The target was the phosphoribosyl-AMP cyclohydrolase of Geodia barretti.

Target sequence: MKILSELKYDRDGLVAAVIQDETNNEILMVGYMNTEAIRETLNAGRVCFWSRSRQKLWIKGETSGHTQTVKSIAVDCDGDALLIKG

Starting nanobody, numbered sequentially along the chain: EVQLLESGGGLVQAGDSLRLSCAASGRTLIINAMGWFRQAPGKEREFVAAINLVDDSTYYADSVKGRFTISRDNAKNTVYLQMNSLKPEDTAIYYCAAIITPGPYNAYDEGEYNYWGQGTQVTVSS

Folding the sequences together gives this model.
């Protein structure tokens, strides 16, 4: 996807992802995503982050079963962050 | 908001080709799939074709397989429907539609599509 290639990734190939509750606009969490994490989030419809310390994908709540479902994804106007409604 | 603008409709003769275009604007939302539906007078709207914008998977109604091809221009955020070997029964208003919700979806189900264009008329005379 061209929109993914146009994001302003940081030195480690990551963009910030801000997870926001769709109904009340509260910020639920902030994490980081590389291209693989973004694609997995799009494919599965669940928020998937990249863990720098573990060097792998991480799905919030995968073990507990309390995963974050995704309603929509937006790119901020500067292209350096994702706003994910859940 | 996503706005969808169809173009390329018109009047043609049976056997002719047409190419429809759908340009998506509202660049902040990621679109996961785009498709085409059509509605002939007095009939229900029916699925024609769709493309998954994440993995380029394509889907076609049986009535158009082998004649219609859906494609996209990633640089322009535009989807195309190439319609070859047109028949009078292809006469309809063609609507572009988009899915913005990530995850699995049924491309054939119009209820999956969040945004719709205004439609473009295709008329195929015998």
């Amino acid at each position: 996807m061209k929109i993914l290639s146009e994001l302003k990734y940081d030195r480690d190939g990551l963009v910030a992802a801000v997870i926001q509750d769709e109904t009340n606009n509260e910020i639920l969490m902030v994490g980081y995503m590389n291209t693989e994490a973004i694609r997995e989030t799009l494919n599965a419809g669940r928020v998937c982050f990249w863990s720098r310390s573990r060097q792998k994908l991480w799905i919030k709540g995968e073990t507990s079963g309390h995963t974050q479902t995704v309603k929509s994804i937006a790119v901020d106007c500067d292209g350096d962050a994702l706003l994910i409604k859940g | 908001e996503v706005q969808l603008l169809e173009s390329g409709g018109g009047l043609v003769q049976a056997g002719d080709s047409l190419r429809l275009s759908c340009a998506a604007s509202g660049r902040t939302l990621i679109i996961n799939a785009m498709g085409w539906f059509r509605q002939a007078p007095g009939k229900e709207r029916e699925f024609v074709a769709a493309i998954n914008l994440v993995d380029d998977s394509t889907y076609y109604a049986d009535s158009v397989k082998g004649r219609f091809t859906i494609s996209r221009d990633n640089a322009k955020n535009t989807v195309y429907l190439q319609m070859n070997s047109l028949k009078p029964e292809d006469t309809a208003i063609y609507y572009c539609a988009a899915i913005i919700t990530p995850g699995p979806y049924n491309a054939y189900d119009e209820g999956e599509y969040n945004y719709w264009g205004q439609g473009t008329q295709v008329t195929v005379s015998s």

All structures and outcomes here were computed predictions; no affinities were measured.

## Variant 1: V54N

Val54, in the binder's CDR2, rested against target Met1 and Leu42, and its backbone hydrogen-bonded to target Arg39. Mutation to asparagine was predicted to hurt binding, so the starting design remained the incumbent. Asn54 kept only the Met1 contact. A polar amide probably made a poor partner for the hydrophobic Leu42.

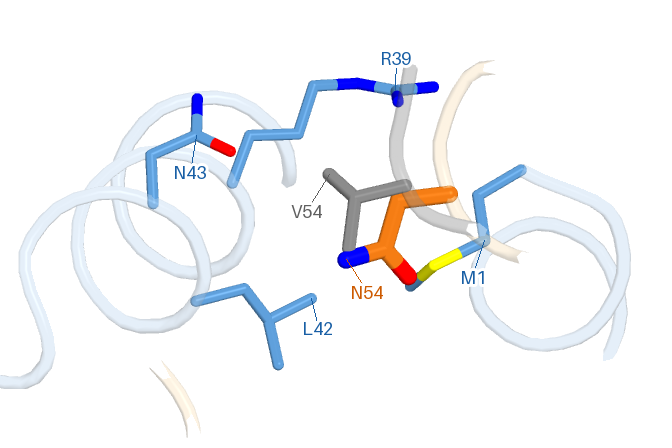
V54N near target Met1, Arg39, Leu42 and Asn43, with the old side chain gray, the new one orange and the target's residues blue. The close-ups each come from a single predicted structure, whose polar contacts are dashed; the text goes by what most predictions agree on, which may be fewer bonds.

## Variant 2: P104R

Pro104, in the binder's CDR3, grazed target Asn43 and Ala44. Relative to the incumbent, P104R seemed to leave predicted complex formation unaffected, and it was not kept. Arg104 only brushed Asn43, apparently finding no partner for its charge.

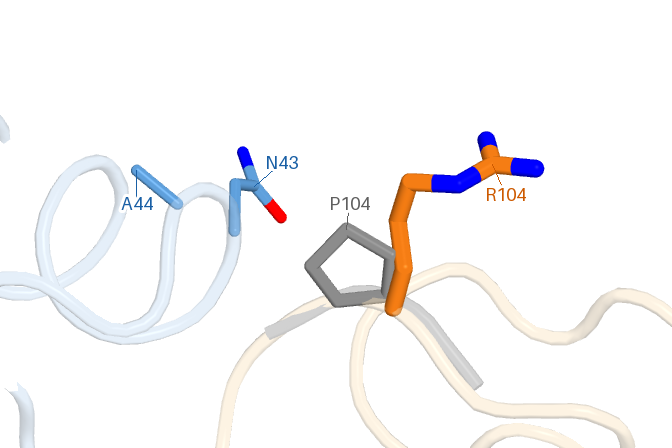
P104R beside target Asn43 and Ala44.

## Variant 3: P102W

Binder Pro102, also in CDR3, nestled among target Leu42, Val70 and Ile73. The P102W mutant was expected to bind far less avidly than the incumbent. It could not be placed reliably on the target, leaving no contacts to interpret. Possibly this hydrophobic site between helix and strand needed proline's compact, rigid ring.

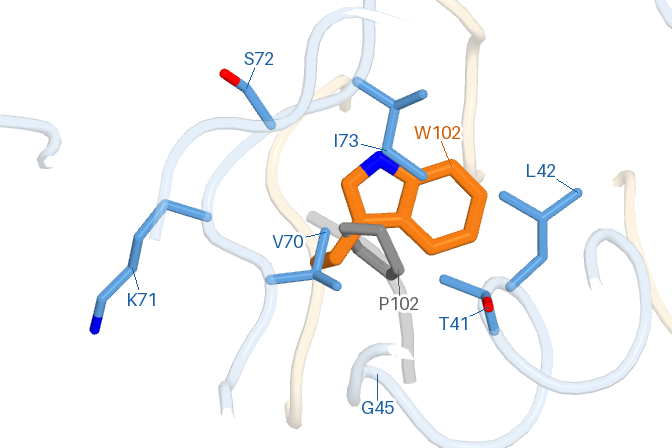
P102W with target Leu42, Val70, Ile73 and their neighbors.

## Variant 4: I100A

Ile100 of the binder's CDR3 lightly touched target Lys71 and Ser72. Shortening it to alanine hurt predicted binding. Ala100 made the same faint contacts, but other binder residues shifted: Ile30 gained target Leu42 and Pro102 gained target Ser72, while Leu29 lost target Ala74. The larger side chain may have helped hold the loops in position.

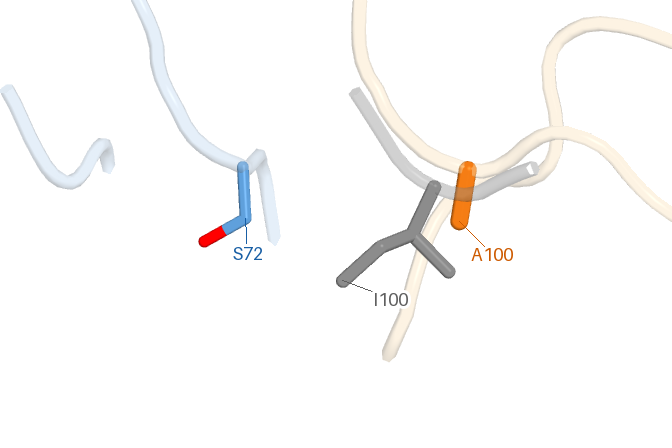
I100A beside target Ser72.

## Variant 5: L29F

Leu29, in the binder's CDR1, lay against Ala74 on a target strand. Relative to the incumbent, L29F strongly disfavored complex formation in the model. Phe29 reached both Ser72 and Ala74 of the target, so lost contact was not the explanation. The aromatic ring may have been too bulky to sit comfortably against the strand.

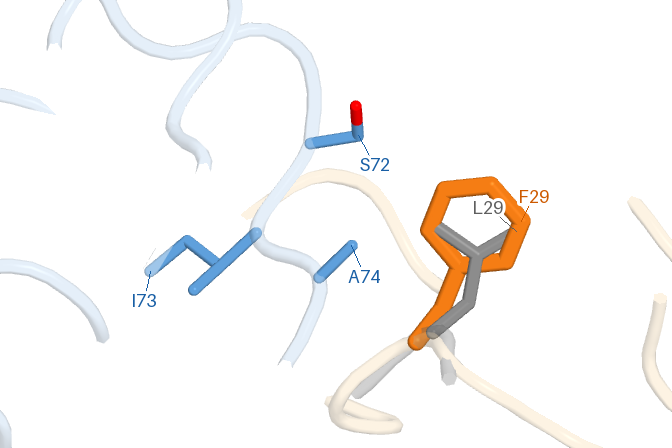
L29F with target Ser72, Ile73 and Ala74.

## Variant 6: N32V

Binder Asn32, in CDR1, made glancing contact with target Leu42. The N32V mutant was expected to bind more avidly and became the incumbent. Val32 touched Leu42 just as lightly, so the contacts did not explain the gain. A nonpolar side chain may have suited the edge of this hydrophobic patch better than an amide.

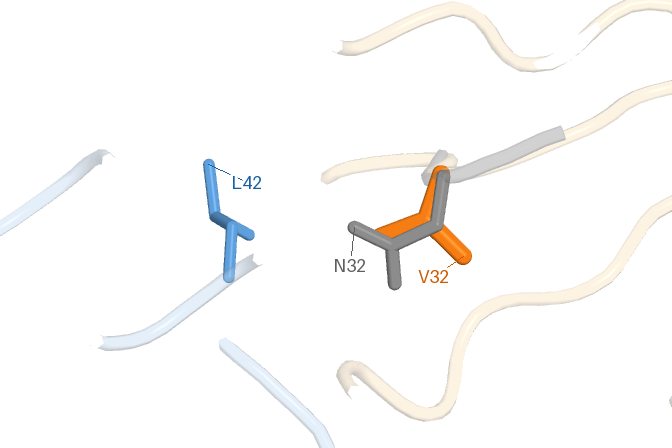
N32V beside target Leu42.

## Variant 7: P102I

With Val32 in place, the next mutation put isoleucine at binder Pro102, the residue seated against target Leu42, Val70 and Ile73. It was predicted to hurt binding severely. As with tryptophan, no dependable binding arrangement emerged. Hydrophobicity alone apparently could not replace the shape or backbone restraint of proline.

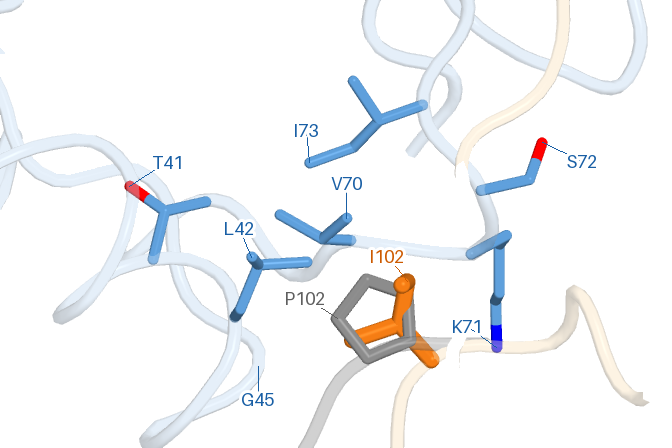
P102I with target Leu42, Val70, Ile73 and nearby residues.

## Variant 8: L29I

Here binder Leu29, which contacted target Ala74, became its isomer isoleucine. Predicted complex formation seemed about the same as for the incumbent, and leucine stayed. Ile29 only skimmed target Ile73 and Ala74. Together with L29F, this suggested that modest aliphatic size mattered more than the extent of contact.

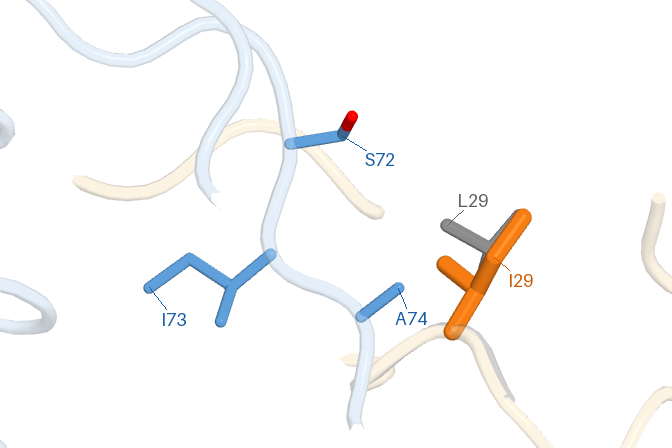
L29I with target Ser72, Ile73 and Ala74.

## Variant 9: P104F

Phenylalanine replaced binder Pro104 at its slight contact with target Asn43 and Ala44. The mutant was expected to bind much as the incumbent did and was set aside. Phe104 made no persistent contact with the target, so its ring probably added no useful buried surface.

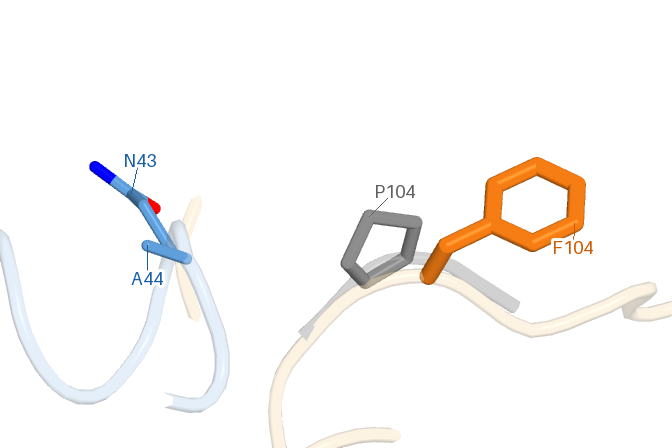
P104F beside target Asn43 and Ala44.

## Variant 10: G103W

Gly103, in the binder's CDR3, formed a backbone-to-backbone hydrogen bond with target Leu42. Tryptophan here hurt predicted binding. Trp103 kept that bond, added another to the backbone of target Gly45 and leaned on target Asn43, but binder Pro102 lost target Ile73. Making room for a side chain probably unseated the neighboring proline, at a cost the new contacts did not repay.

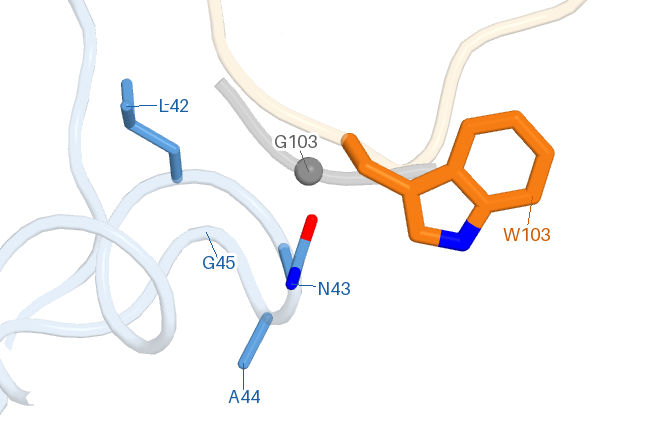
G103W with target Leu42, Asn43, Ala44 and Gly45.

## Variant 11: I99R

Binder Ile99, in CDR3, had no lasting contact with the target. Relative to the incumbent, I99R seemed to favor predicted complex formation, and it was carried forward alongside N32V. Arg99 made no lasting contact either, so the contacts gave no direct explanation. An indirect effect on the conformation of CDR3 was one possibility.

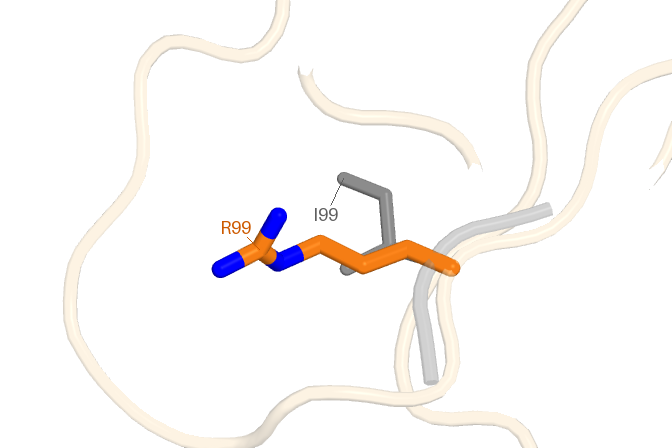
I99R, with no target residue close enough to be drawn.

## Variant 12: P102V

Valine, close to proline in size, replaced binder Pro102 against target Leu42, Val70 and Ile73. The mutant was expected to bind far less avidly than the incumbent. Val102 kept Leu42 and Val70 but exchanged Ile73 for Lys71, to which it also made a backbone hydrogen bond.

The losses extended along the loop. Binder Ile100 no longer packed against target Ser72, and binder Thr101 lost both its packing on target Lys71 and its hydrogen bond to that residue's backbone. Proline's ring therefore probably set the course of the loop as well as filling the site.

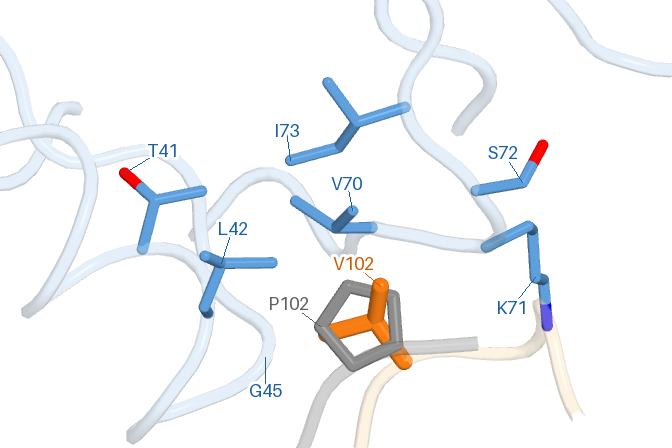
P102V with target Leu42, Val70, Lys71, Ser72 and Ile73.

## Variant 13: G103K

Lysine replaced binder Gly103, whose backbone bonded to target Leu42. The mutation was predicted to hurt binding. The hydrogen bond disappeared, and Lys103 lay near the likewise positive target Lys71. Binder Pro102 gained target Gly45 but again lost Ile73. Repulsion may have contributed, although the loss shared with G103W suggested that adding a side chain was itself the problem.

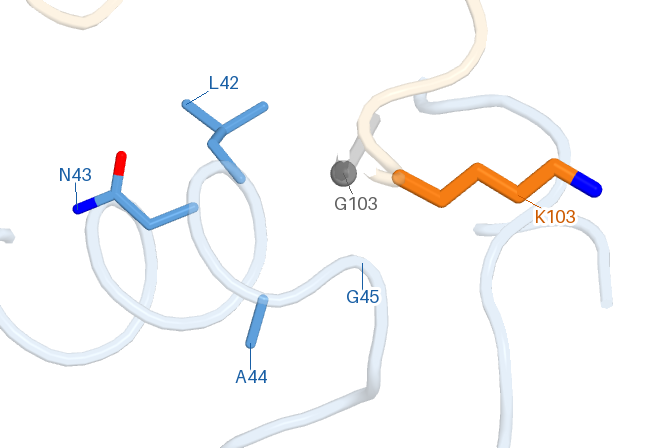
G103K with target Leu42, Asn43, Ala44 and Gly45.

## Variant 14: P104S

Binder Pro104, at the fringe of target Asn43 and Ala44, was changed to serine. Relative to the incumbent, modelled complex formation seemed unaffected, and proline was retained. Ser104 had no consistent target contact. With charged, aromatic and small polar replacements all tolerated, this position probably contributed little to the interface.

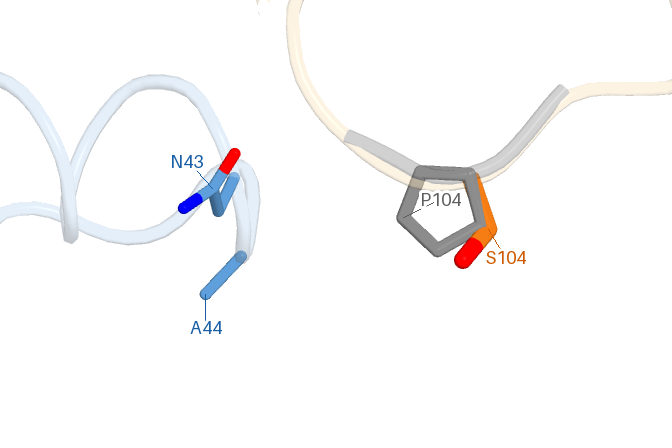
P104S beside target Asn43 and Ala44.

## Variant 15: L53V

Leu53, in the binder's CDR2, just reached target Met1. The L53V mutant was expected to bind about as avidly as the incumbent and was not adopted. Val53 settled more firmly against Met1, but contact with a potentially mobile chain terminus may have been worth little.

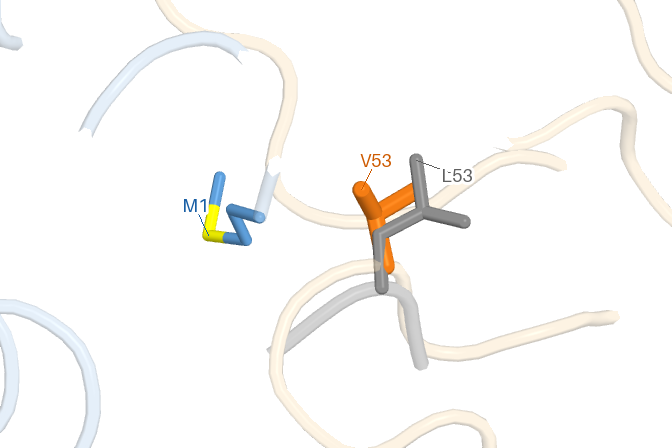
L53V beside target Met1.

## Variant 16: P102Y

Tyrosine took the place of binder Pro102 among target Leu42, Val70 and Ile73. It was predicted to hurt binding severely, and the incumbent stood. The model yielded no trustworthy placement. Aromatic and aliphatic replacements had fared alike, consistent with a need for proline's particular geometry.

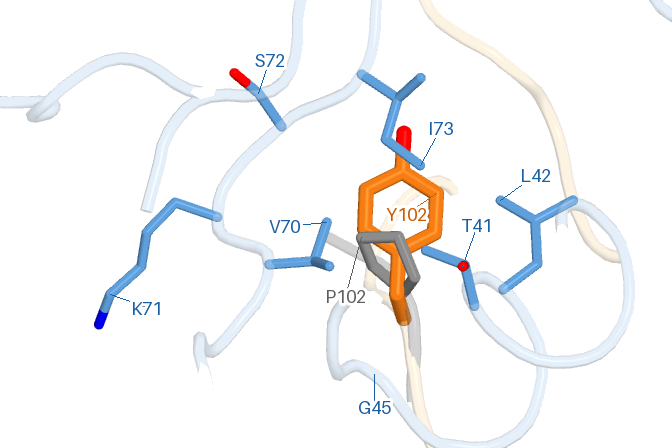
P102Y with target Leu42, Val70, Ile73 and surrounding residues.

## What the predictions favored

The best design was N32V/I99R, which had a confidently modelled interface and was predicted to bind far better than the starting nanobody.

Final sequence: EVQLLESGGGLVQAGDSLRLSCAASGRTLIIVAMGWFRQAPGKEREFVAAINLVDDSTYYADSVKGRFTISRDNAKNTVYLQMNSLKPEDTAIYYCAARITPGPYNAYDEGEYNYWGQGTQVTVSS

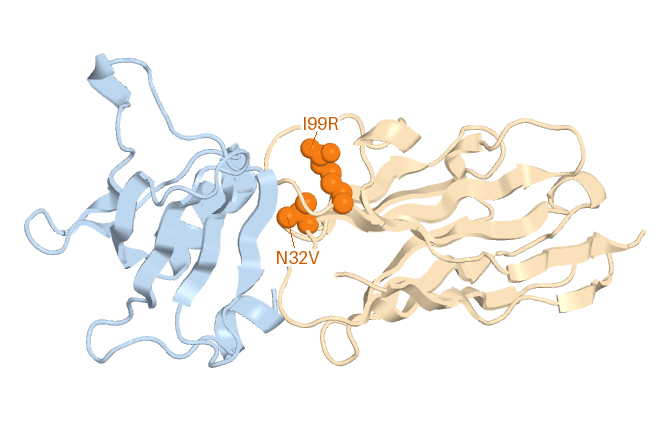
The whole final complex, with the target pale blue, the binder pale orange and the side chains that differ from the start shown as orange spheres.

The modelled interface centered on the target's helical Leu42 and the stretch from Val70 to Val75. In CDR1, binder Thr28 and Ile30 made backbone hydrogen bonds to target Val75 and Ile73, respectively, and the Ile30 side chain covered target Ile3, Ile73 and Val75. In CDR3, binder Ile100 and Thr101 engaged target Ser72 and Lys71, Pro102 sat among target Leu42, Val70 and Ile73, and Gly103 bonded to the Leu42 backbone. Binder positions 28, 30 and 101 were never varied, so their preferences remained untested.

The predictions favored keeping proline at binder position 102, glycine at 103 and isoleucine at 100, with leucine or isoleucine at 29 and a nonpolar valine at 54 against target Met1 and Leu42. They also favored valine at 32 and arginine at 99, although neither made a new direct contact. Position 104 tolerated varied chemistry, and 53 accepted leucine or valine. The changes to avoid were replacing Pro102, placing an aromatic ring at 29, putting a polar amide at 54, trimming Ile100 to alanine, and adding bulk or positive charge at 103.